Fitting an antibody Fv to a DUF6362 domain-containing protein

The site on this DUF6362 domain-containing protein poses a mixed chemical problem. A helical patch of alanines offers little to hydrogen-bond with, while the surface around it carries acidic groups and many arginines, all costly to take out of water without a partner. All structures and binding outcomes here come from computation, and none is measured.

Target: MSVRAKTDPRLRDMAALDALFLEAAETERKLPPAIRKQKMSSWVEYVKTWESYGWHDFTPSLPKATPEQVTRFELAMDLLNDTDMDADDKRLIWAVAHSAAFNERGPRWSALGRKMRVDHRTVRRKYTDALVRLYYKL

Starting Fv: VH: EVQLVQSGAEVKKPGASVKVSCKASGYTFTFYKLHWVRQAPGQGLEWIGYIKPYRGRTTYRRKFQGRVTMTADTSTSTVYMELSSLRSEDTAVYYCARQSVFYYYLDYWGQGTLVTVSS VL: DVQVTQSPSSLSASVGDRVTITCRSSQSFDEDDIDDYLSWYLHKPGKAPQLLIYEADTLASGVPDRFSGSGSGTDFTLTISSLQPEDFATYYCQQDYSGQWTFGQGTKVEIK

In silico complex, binder last:
């Protein structure tokens, strides 16, 4: 756990954590491929799997990530990689963030539910529980 | 505790503008959508739009597009809604309300601000 | 634009009565994304609205279990199993359709 992660007051709220991961997923799509590959090597299979059900079908050209966005992306990755969290929680947080990226309605709960073979309300509850568990590890 | 405290009642003439404030406390302001909903006398609730204070992204009901501007000041945890070119039918109580992060409902509401438009 | 129509517009009832209010959306919610974006609110004069039900059938925290919601697609129902004195108010359904929010016109529940 980085010292920055433990001292950032914005990480003391589940809404802040949700926003951090959403922005991180959006920022990833703006990163040069080499940087993305290095930072996401342990998670590439999960991201590609969730992309396969089509929520990325038509992505317009994106502006480059700002330095501040890259810094927050690295913080988000540090939280997922450095905490002693269940691997399923890490995968779910990242999948939900990517399903919500550039989507005005937010996460695609029904699509995630079909992929996970559970009701969409169960997906949302598991996600909020995962964020609560992360919050208490900070 | 979560609180949304709005500015006081306003009396305006037709054609003027009004700017209503909503000061939030008790939660991390930046990451919650904040909606505006109004109720004209004898009418039901009418959604106006929302702002996400993080980077100031807004969505407005089409009826209000071009007349409404919502802004957020993260240093004071305050959202503003400005409605221009006022008409008598804009007379209403205006509420700000916070959206739940993970769901699609309004969990906390301000006390309301009466805006009266009369000549 | 999605329209949400409530029925009835008003009703008179006594304490202890079972009250049923319906809400109809002009658009179906039966696509792959579940249309659980329907909520019910209670509103009394001089007070802010209060959430009762979200996702069509889930009771909000602190709301008595005499309130229940049901429905799917275009037709939704709020039921009060045994009306109490504090339940005389105006009730609104609300829908989020692709980021655009719409309230029903309201149902006023009055004492008989």
């Amino acid at each position: 756990m980085s010292v920055r992660a433990k001292t950032d007051p914005r990480l003391r709220d589940m809404a802040a954590l949700d926003a951090l991961f959403l922005e991180a997923a959006e920022t990833e799509r703006k990163l040069p491929p080499a940087i993305r590959k290095q930072k996401m090597s342990s998670w590439v299979e999960y991201v590609k799997t969730w992309e396969s059900y089509g929520w990325h079908d038509f992505t317009p050209s994106l502006p480059k990530a700002t330095p501040e966005q890259v810094t927050r992306f690295e913080l988000a990755m540090d939280l997922l990689n450095d905490t002693d969290m269940d691997a399923d929680d890490k995968r779910l947080i990242w999948a939900v963030a990517h399903s919500a990226a550039f989507n005005e309605r937010g996460p695609r709960w029904s699509a995630l539910g079909r992929k996970m073979r559970v009701d969409h309300r169960t997906v949302r509850r598991k996600y909020t529980d995962a964020l609560v568990r992360l919050y208490y590890k900070l | 505790e979560v609180q949304l405290v709005q500015s006081g009642a306003e009396v305006k003439k037709p054609g003027a503008s009004v700017k209503v404030s909503c000061k939030a406390s008790g939660y991390t302001f930046t990451f919650y959508k904040l909606h505006w909903v109004r109720q004209a006398p004898g009418q039901g609730l009418e959604w106006i739009g929302y702002i996400k204070p993080y980077r100031g992204r807004t969505t407005y009901r089409r009826k209000f597009q071009g007349r409404v501007t919502m802004t957020a000041d993260t240093s004071t945890s305050t959202v503003y809604m400005e409605l221009s070119s006022l008409r008598s039918e804009d007379t209403a109580v205006y509420y700000c309300a916070r959206q739940s992060v993970f769901y699609y409902y309004l969990d906390y509401w301000g006390q309301g601000t009466l805006v009266t438009v009369s000549s | 634009d999605v329209q949400v129509t409530q029925s009835p517009s008003s009703l008179s009832a006594s304490v202890g009565d079972r009250v049923t209010i319906t809400c109809r959306s002009s658009q179906s919610f039966d696509e792959d994304d579940i249309d659980d974006y329907l909520s019910w609110y209670l509103h009394k004069p001089g007070k802010a609205p209060q959430l009762l039900i979200y996702e069509a059938d889930t009771l909000a925290s602190g709301v008595p279990d005499r309130f229940s919601g049901s429905g799917s697609g275009t037709d939704f129902t709020l039921t009060i199993s045994s009306l109490q004195p504090e339940d005389f108010a105006t009730y609104y359904c609300q829908q989020d359709y692709s980021g655009q929010w719409t309230f029903g016109q309201g149902t006023k529940v009055e004492i008989k």

Binder residues carry H: for the heavy chain or L: for the light chain, and target residues have no prefix. Numbering runs sequentially along each chain, without an antibody scheme. Each mutant is built on, and compared with, the best design so far, called the working design.

1. H:Y104→M changes a CDR-H3 tyrosine that lies against R105 and W109, hydrogen-bonding to W109 and to the R105 backbone. The binder is now predicted to bind the target far less readily, and the tyrosine stays. The mutant has no reliable pose to inspect. Methionine lacks both ring and hydroxyl, so it probably cannot reproduce that combination of packing and hydrogen bonding.

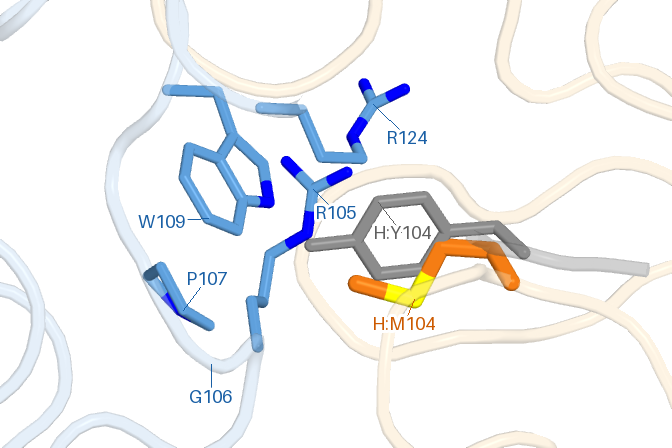
H:Y104→M near R105, W109 and R124, with the old side chain in gray, the new one in orange and target residues in blue. Each close-up shows one of several predicted models, with close polar atoms joined by dashes; the description keeps to bonds found in a majority of the models.

2. H:Y103→W enlarges the neighbouring CDR-H3 ring, which rests against R124. Predicted affinity is compromised, and the change is dropped. The placement of this mutant is uncertain. Either ring can in principle stack with an arginine, so the trouble may lie in the indole's size or the missing hydroxyl.

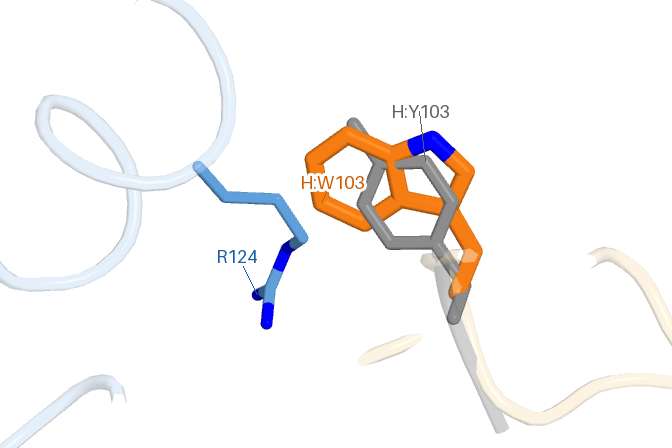
H:Y103→W beside R124, with the mutant laid onto the earlier design's pose.

3. L:I34→D replaces a CDR-L1 isoleucine that only grazes S110. The binder bearing it is predicted to stick to the target better than the working design, and the change is kept. The aspartate hydrogen-bonds to S110, while L:D32 gives up its packing against R114. A carboxylate likely suits this polar edge better than a hydrocarbon, since it gives the serine a bonding partner.

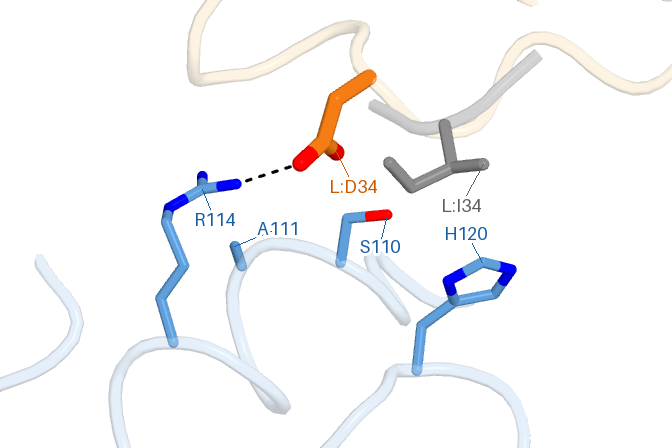
L:I34→D with S110, A111, R114 and H120.

4. H:F31→I alters the CDR-H1 phenylalanine that covers A15, A16 and A19. Swapped into the working design, the change impairs modelled binding and is set aside. No dependable complex emerges. Alanines leave a shallow face on a helix, which a broad ring plausibly covers better than a shorter, branched side chain.

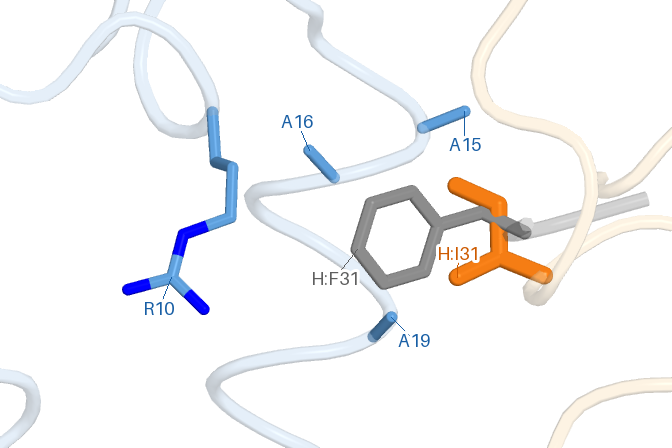
H:F31→I with R10, A15, A16 and A19.

5. H:F31→M and H:Y32→R replace the ring over A15, A16 and A19 and the adjacent ring against A15. The mutant is computed to underperform the working design by a wide margin, so neither change is kept. Its contacts cannot be assigned with confidence. Losing aromatic cover and placing a charge beside the alanines could both hurt, but their shares cannot be separated.

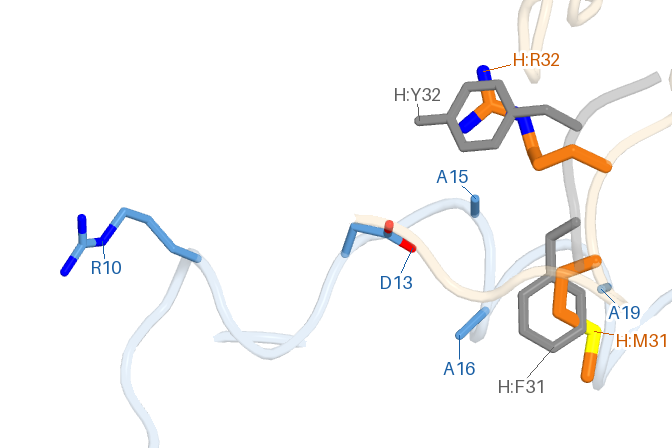
H:F31→M and H:Y32→R with R10, D13, A15, A16 and A19.

6. L:E31→D shortens a CDR-L1 residue that has a backbone hydrogen bond with R114, and L:D96→G removes a CDR-L3 side chain that brushes R105. The binder is now expected to bind far less readily, and both changes are discarded. With no trustworthy pose, contacts do not explain the size of the loss. One possibility is that glycine loosens CDR-L3 while removing a negative charge near the arginines.

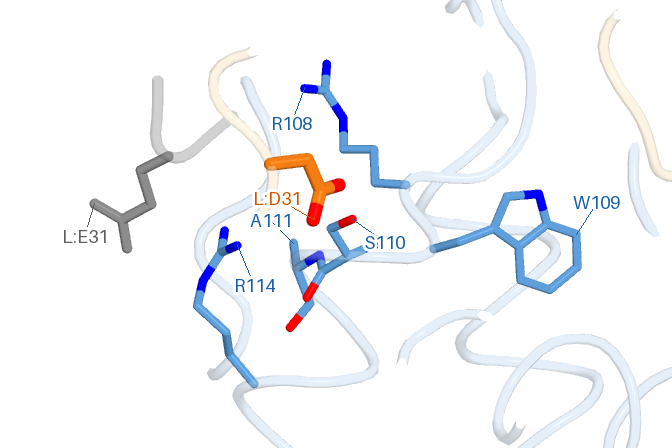
L:E31→D near R108, S110 and R114, with the mutant overlaid on the earlier design's pose.

7. H:Y104→T removes the tyrosine bonded to W109 and the R105 backbone, and L:W101→F shrinks a CDR-L3 residue with no lasting target contact. Predicted affinity is severely compromised, and the working design stands. The binding geometry is unresolved. Threonine, like methionine, probably cannot fill the tyrosine's place, although the light-chain change may add a cost of its own.

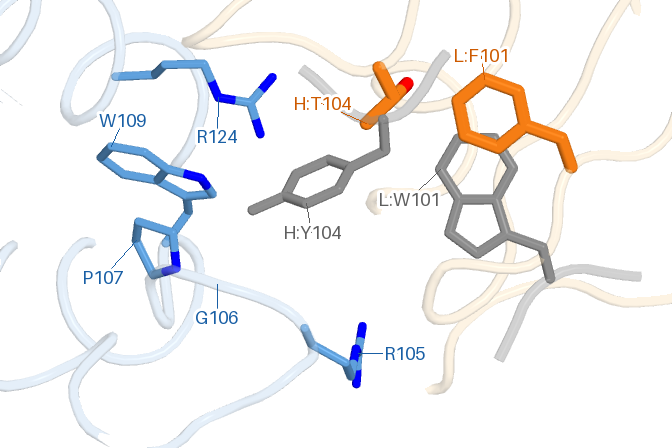
H:Y104→T and L:W101→F with R105, P107, W109 and R124.

8. H:T30→I changes a CDR-H1 residue that makes no consistent contact, and H:F31→Y adds a hydroxyl to the ring over the alanines. The binder bearing both is predicted to stick better than the working design, and both are carried forward. H:Y31 still covers A15, A16 and A19, and H:I30 remains unengaged. Elsewhere, L:D35 settles against H120 and H:V101 loses touch with D18. These contacts do not single out either change, but the result fits the idea that H:31 favors an aromatic ring.

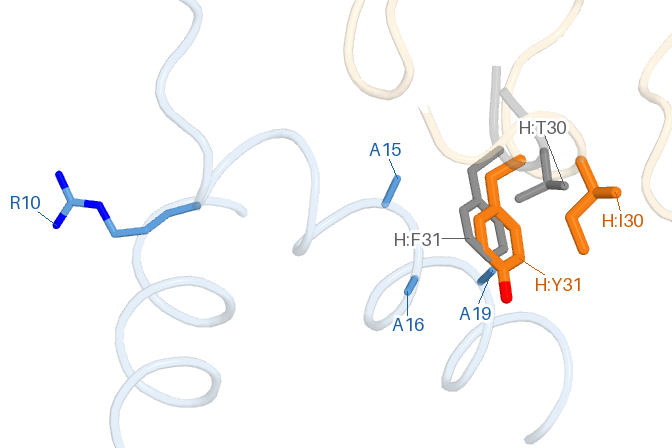
H:T30→I and H:F31→Y with R10, A15, A16 and A19.

9. H:T28→S trims a CDR-H1 threonine that hydrogen-bonds to D13 in the starting complex but has no stable contact in the working design. The change boosts computed binding and is adopted. Serine restores the bond to D13, and H:R57 in CDR-H2 gains a salt bridge with E26. Without the methyl group, the hydroxyl may turn more freely toward the carboxylate.

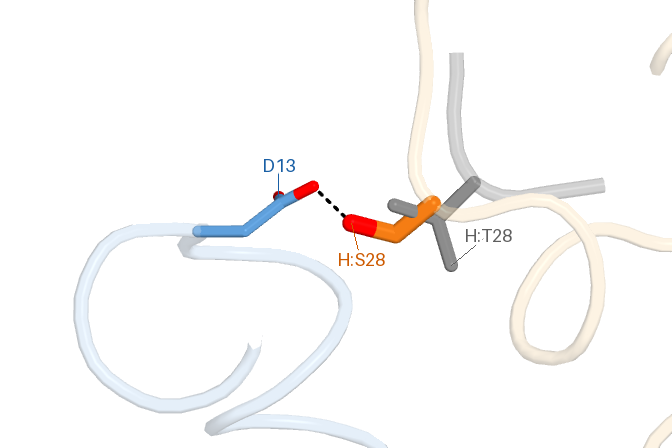
H:T28→S beside D13.

10. H:F102→R replaces a CDR-H3 ring nestled against D18, Y127, T128 and L131. Alongside it, L:D36→Y replaces a CDR-L1 aspartate that touches H120 and pairs with R121. In the prediction, the mutant falls far short of the working design, and neither change is retained. It has no credible pose. The pair removes a salt-bridging acid and puts a positive charge into a partly nonpolar site near R124, and either could account for the loss.

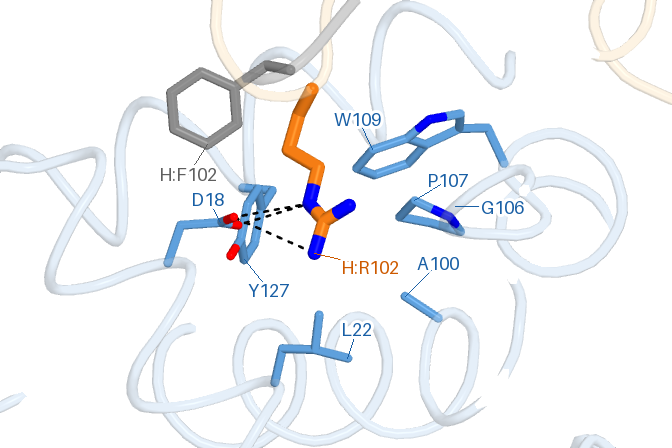
H:F102→R with D18, L22, P107, W109 and Y127.

11. H:V101→I extends a CDR-H3 valine touching A15, and H:F102→H exchanges the ring against D18, Y127, T128 and L131. The binder is now predicted to bind more readily, and both changes join the working design. H:I101 stays on A15. H:H102 hydrogen-bonds to D18, fits against D18, P107, W109 and R124, and has a backbone hydrogen bond with R124. A compact polar ring plausibly satisfies the aspartate while preserving packing, though the isoleucine may share the credit.

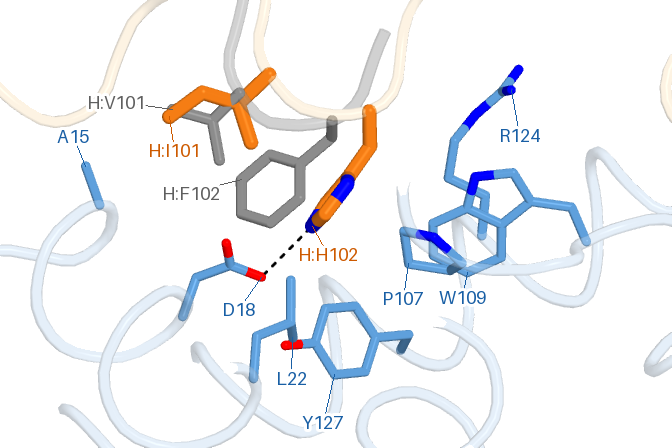
H:V101→I and H:F102→H with A15, D18, P107, W109 and R124.

12. L:D33→L changes a CDR-L1 aspartate lying against S110. With it, L:E55→Y changes a CDR-L2 glutamate that forms salt bridges with R121 and R124 and a backbone hydrogen bond with R121. Modelled affinity is badly compromised, so both acids stay. The mutant cannot be placed reliably. Lost charge pairing is a likely cause, but neither change is tested alone.

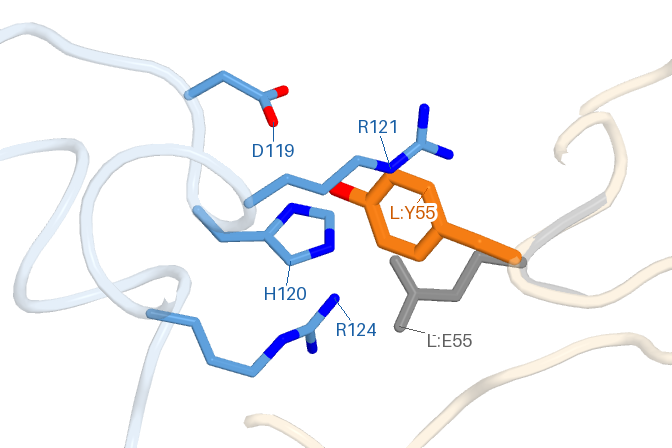
L:E55→Y near H120, R121 and R124, with the mutant superposed on the earlier design's pose.

13. H:L106→F enlarges a CDR-H3 residue that does not regularly meet the target. The binder bearing it is expected to stick about as well as the working design, which keeps its leucine. Phenylalanine makes no lasting contact either. L:D32 trades its salt bridge from R108 to R114, L:D96 pairs with R105, and H:Y104 loses its packing against W109. These indirect shifts may roughly cancel.

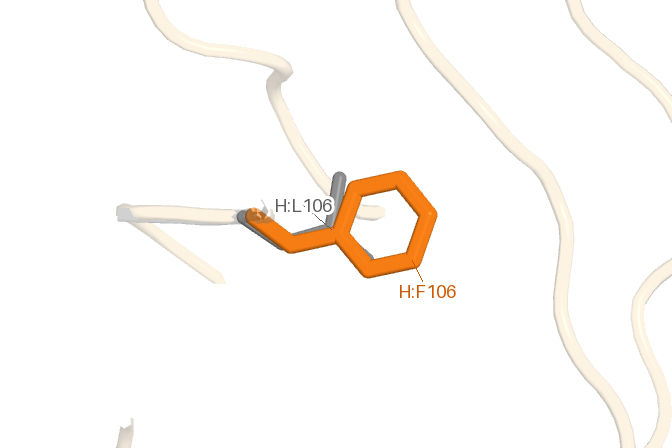
H:L106→F, with no target residue close enough to be drawn.

14. H:P53→L replaces a CDR-H2 proline with no persistent target contact. Swapped in, the change leaves predicted binding essentially unaltered and is not carried forward. Leucine also stays off the target, but its neighbours adjust, with H:Y54 coming against A19. H:R55 moves its salt bridge from E23 to E26, lies against E23 and escapes the like charge of R72. The loop seems to have alternative arrangements of similar worth.

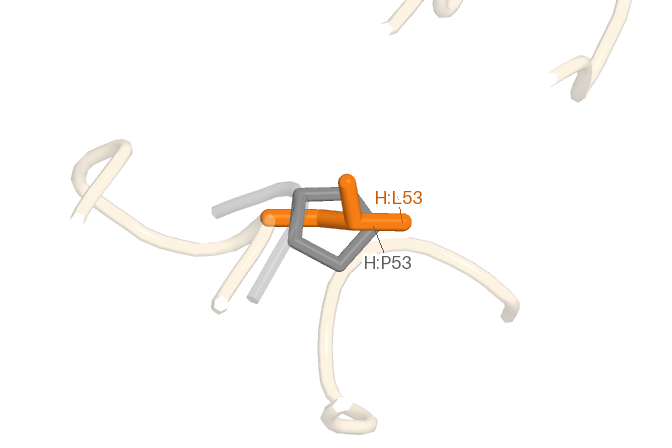
H:P53→L, with no target residue within drawing range.

15. L:Y37→F removes the hydroxyl from a CDR-L1 ring that leans on R105. The mutant is computed to perform much like the working design, and tyrosine is retained. Phenylalanine keeps the R105 contact, while H:Y54 gains a hydrogen bond to R72 and L:E31 a backbone hydrogen bond with R114. The ring appears to do the work here, with little help from the hydroxyl.

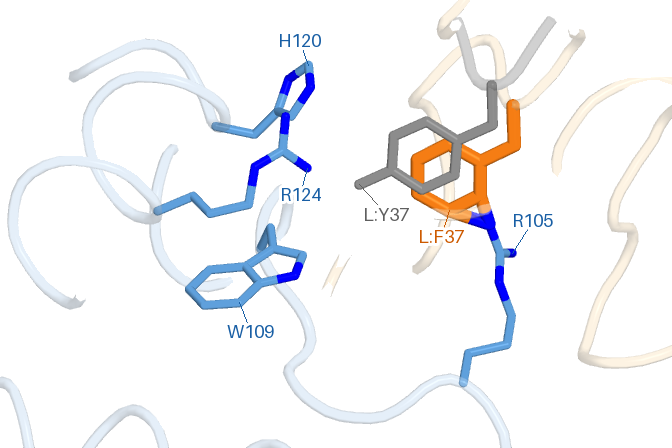
L:Y37→F with R105, W109, H120 and R124.

16. H:Y103→D replaces the ring against R124, and L:D34→G removes an aspartate that by now only skims R105 and S110. The binder is predicted to bind less readily, and both changes are dropped. H:D103 holds no steady contact despite its complementary charge, L:G34 just reaches S110, and L:E31 gains a backbone hydrogen bond with R114. Lost packing against R124 probably contributes, as may the removal of the light-chain acid.

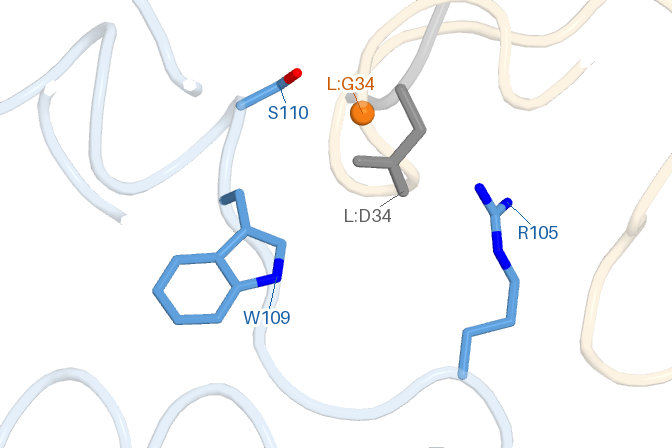
L:D34→G with R105, W109 and S110.

The best design overall is mutant 11, which carries H:T28→S, H:T30→I, H:F31→Y, H:V101→I, H:F102→H and L:I34→D. Its interface is modelled with confidence, and it is predicted to bind far better than the starting Fv.

Final Fv: VH: EVQLVQSGAEVKKPGASVKVSCKASGYSFIYYKLHWVRQAPGQGLEWIGYIKPYRGRTTYRRKFQGRVTMTADTSTSTVYMELSSLRSEDTAVYYCARQSIHYYYLDYWGQGTLVTVSS VL: DVQVTQSPSSLSASVGDRVTITCRSSQSFDEDDDDDYLSWYLHKPGKAPQLLIYEADTLASGVPDRFSGSGSGTDFTLTISSLQPEDFATYYCQQDYSGQWTFGQGTKVEIK

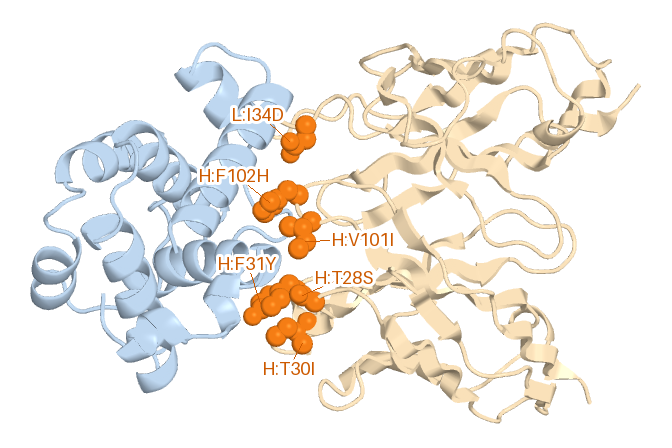
The whole final complex, with the target in pale blue, the binder in pale orange and side chains that differ from the start as orange spheres.

Against this target, the predictions favor a core of well-fitted rings in CDR-H3: tyrosine at H:104 for W109 and the R105 backbone, tyrosine at H:103 against R124, and histidine at H:102 for D18, the last tested only with isoleucine at H:101. In CDR-H1 they favor an aromatic ring at H:31 over the alanines and a small hydroxyl side chain at H:28 for D13. CDR-H2 meets E23, E26 and E104 with tyrosines and arginines, although no mutant tests those residues.

On the light chain, the predictions favor an acidic surface, with L:D32, L:D36, L:E55 and L:D57 facing the target's arginines and aspartate preferred to isoleucine at L:34. Either tyrosine or phenylalanine serves at L:37, and added bulk at H:53 or H:106 brings no clear predicted gain. They disfavor non-aromatic replacements at H:31 and H:104 and tryptophan at H:103. On the evidence of paired changes only, they also disfavor removing light-chain acids or placing arginine at H:32 or H:102.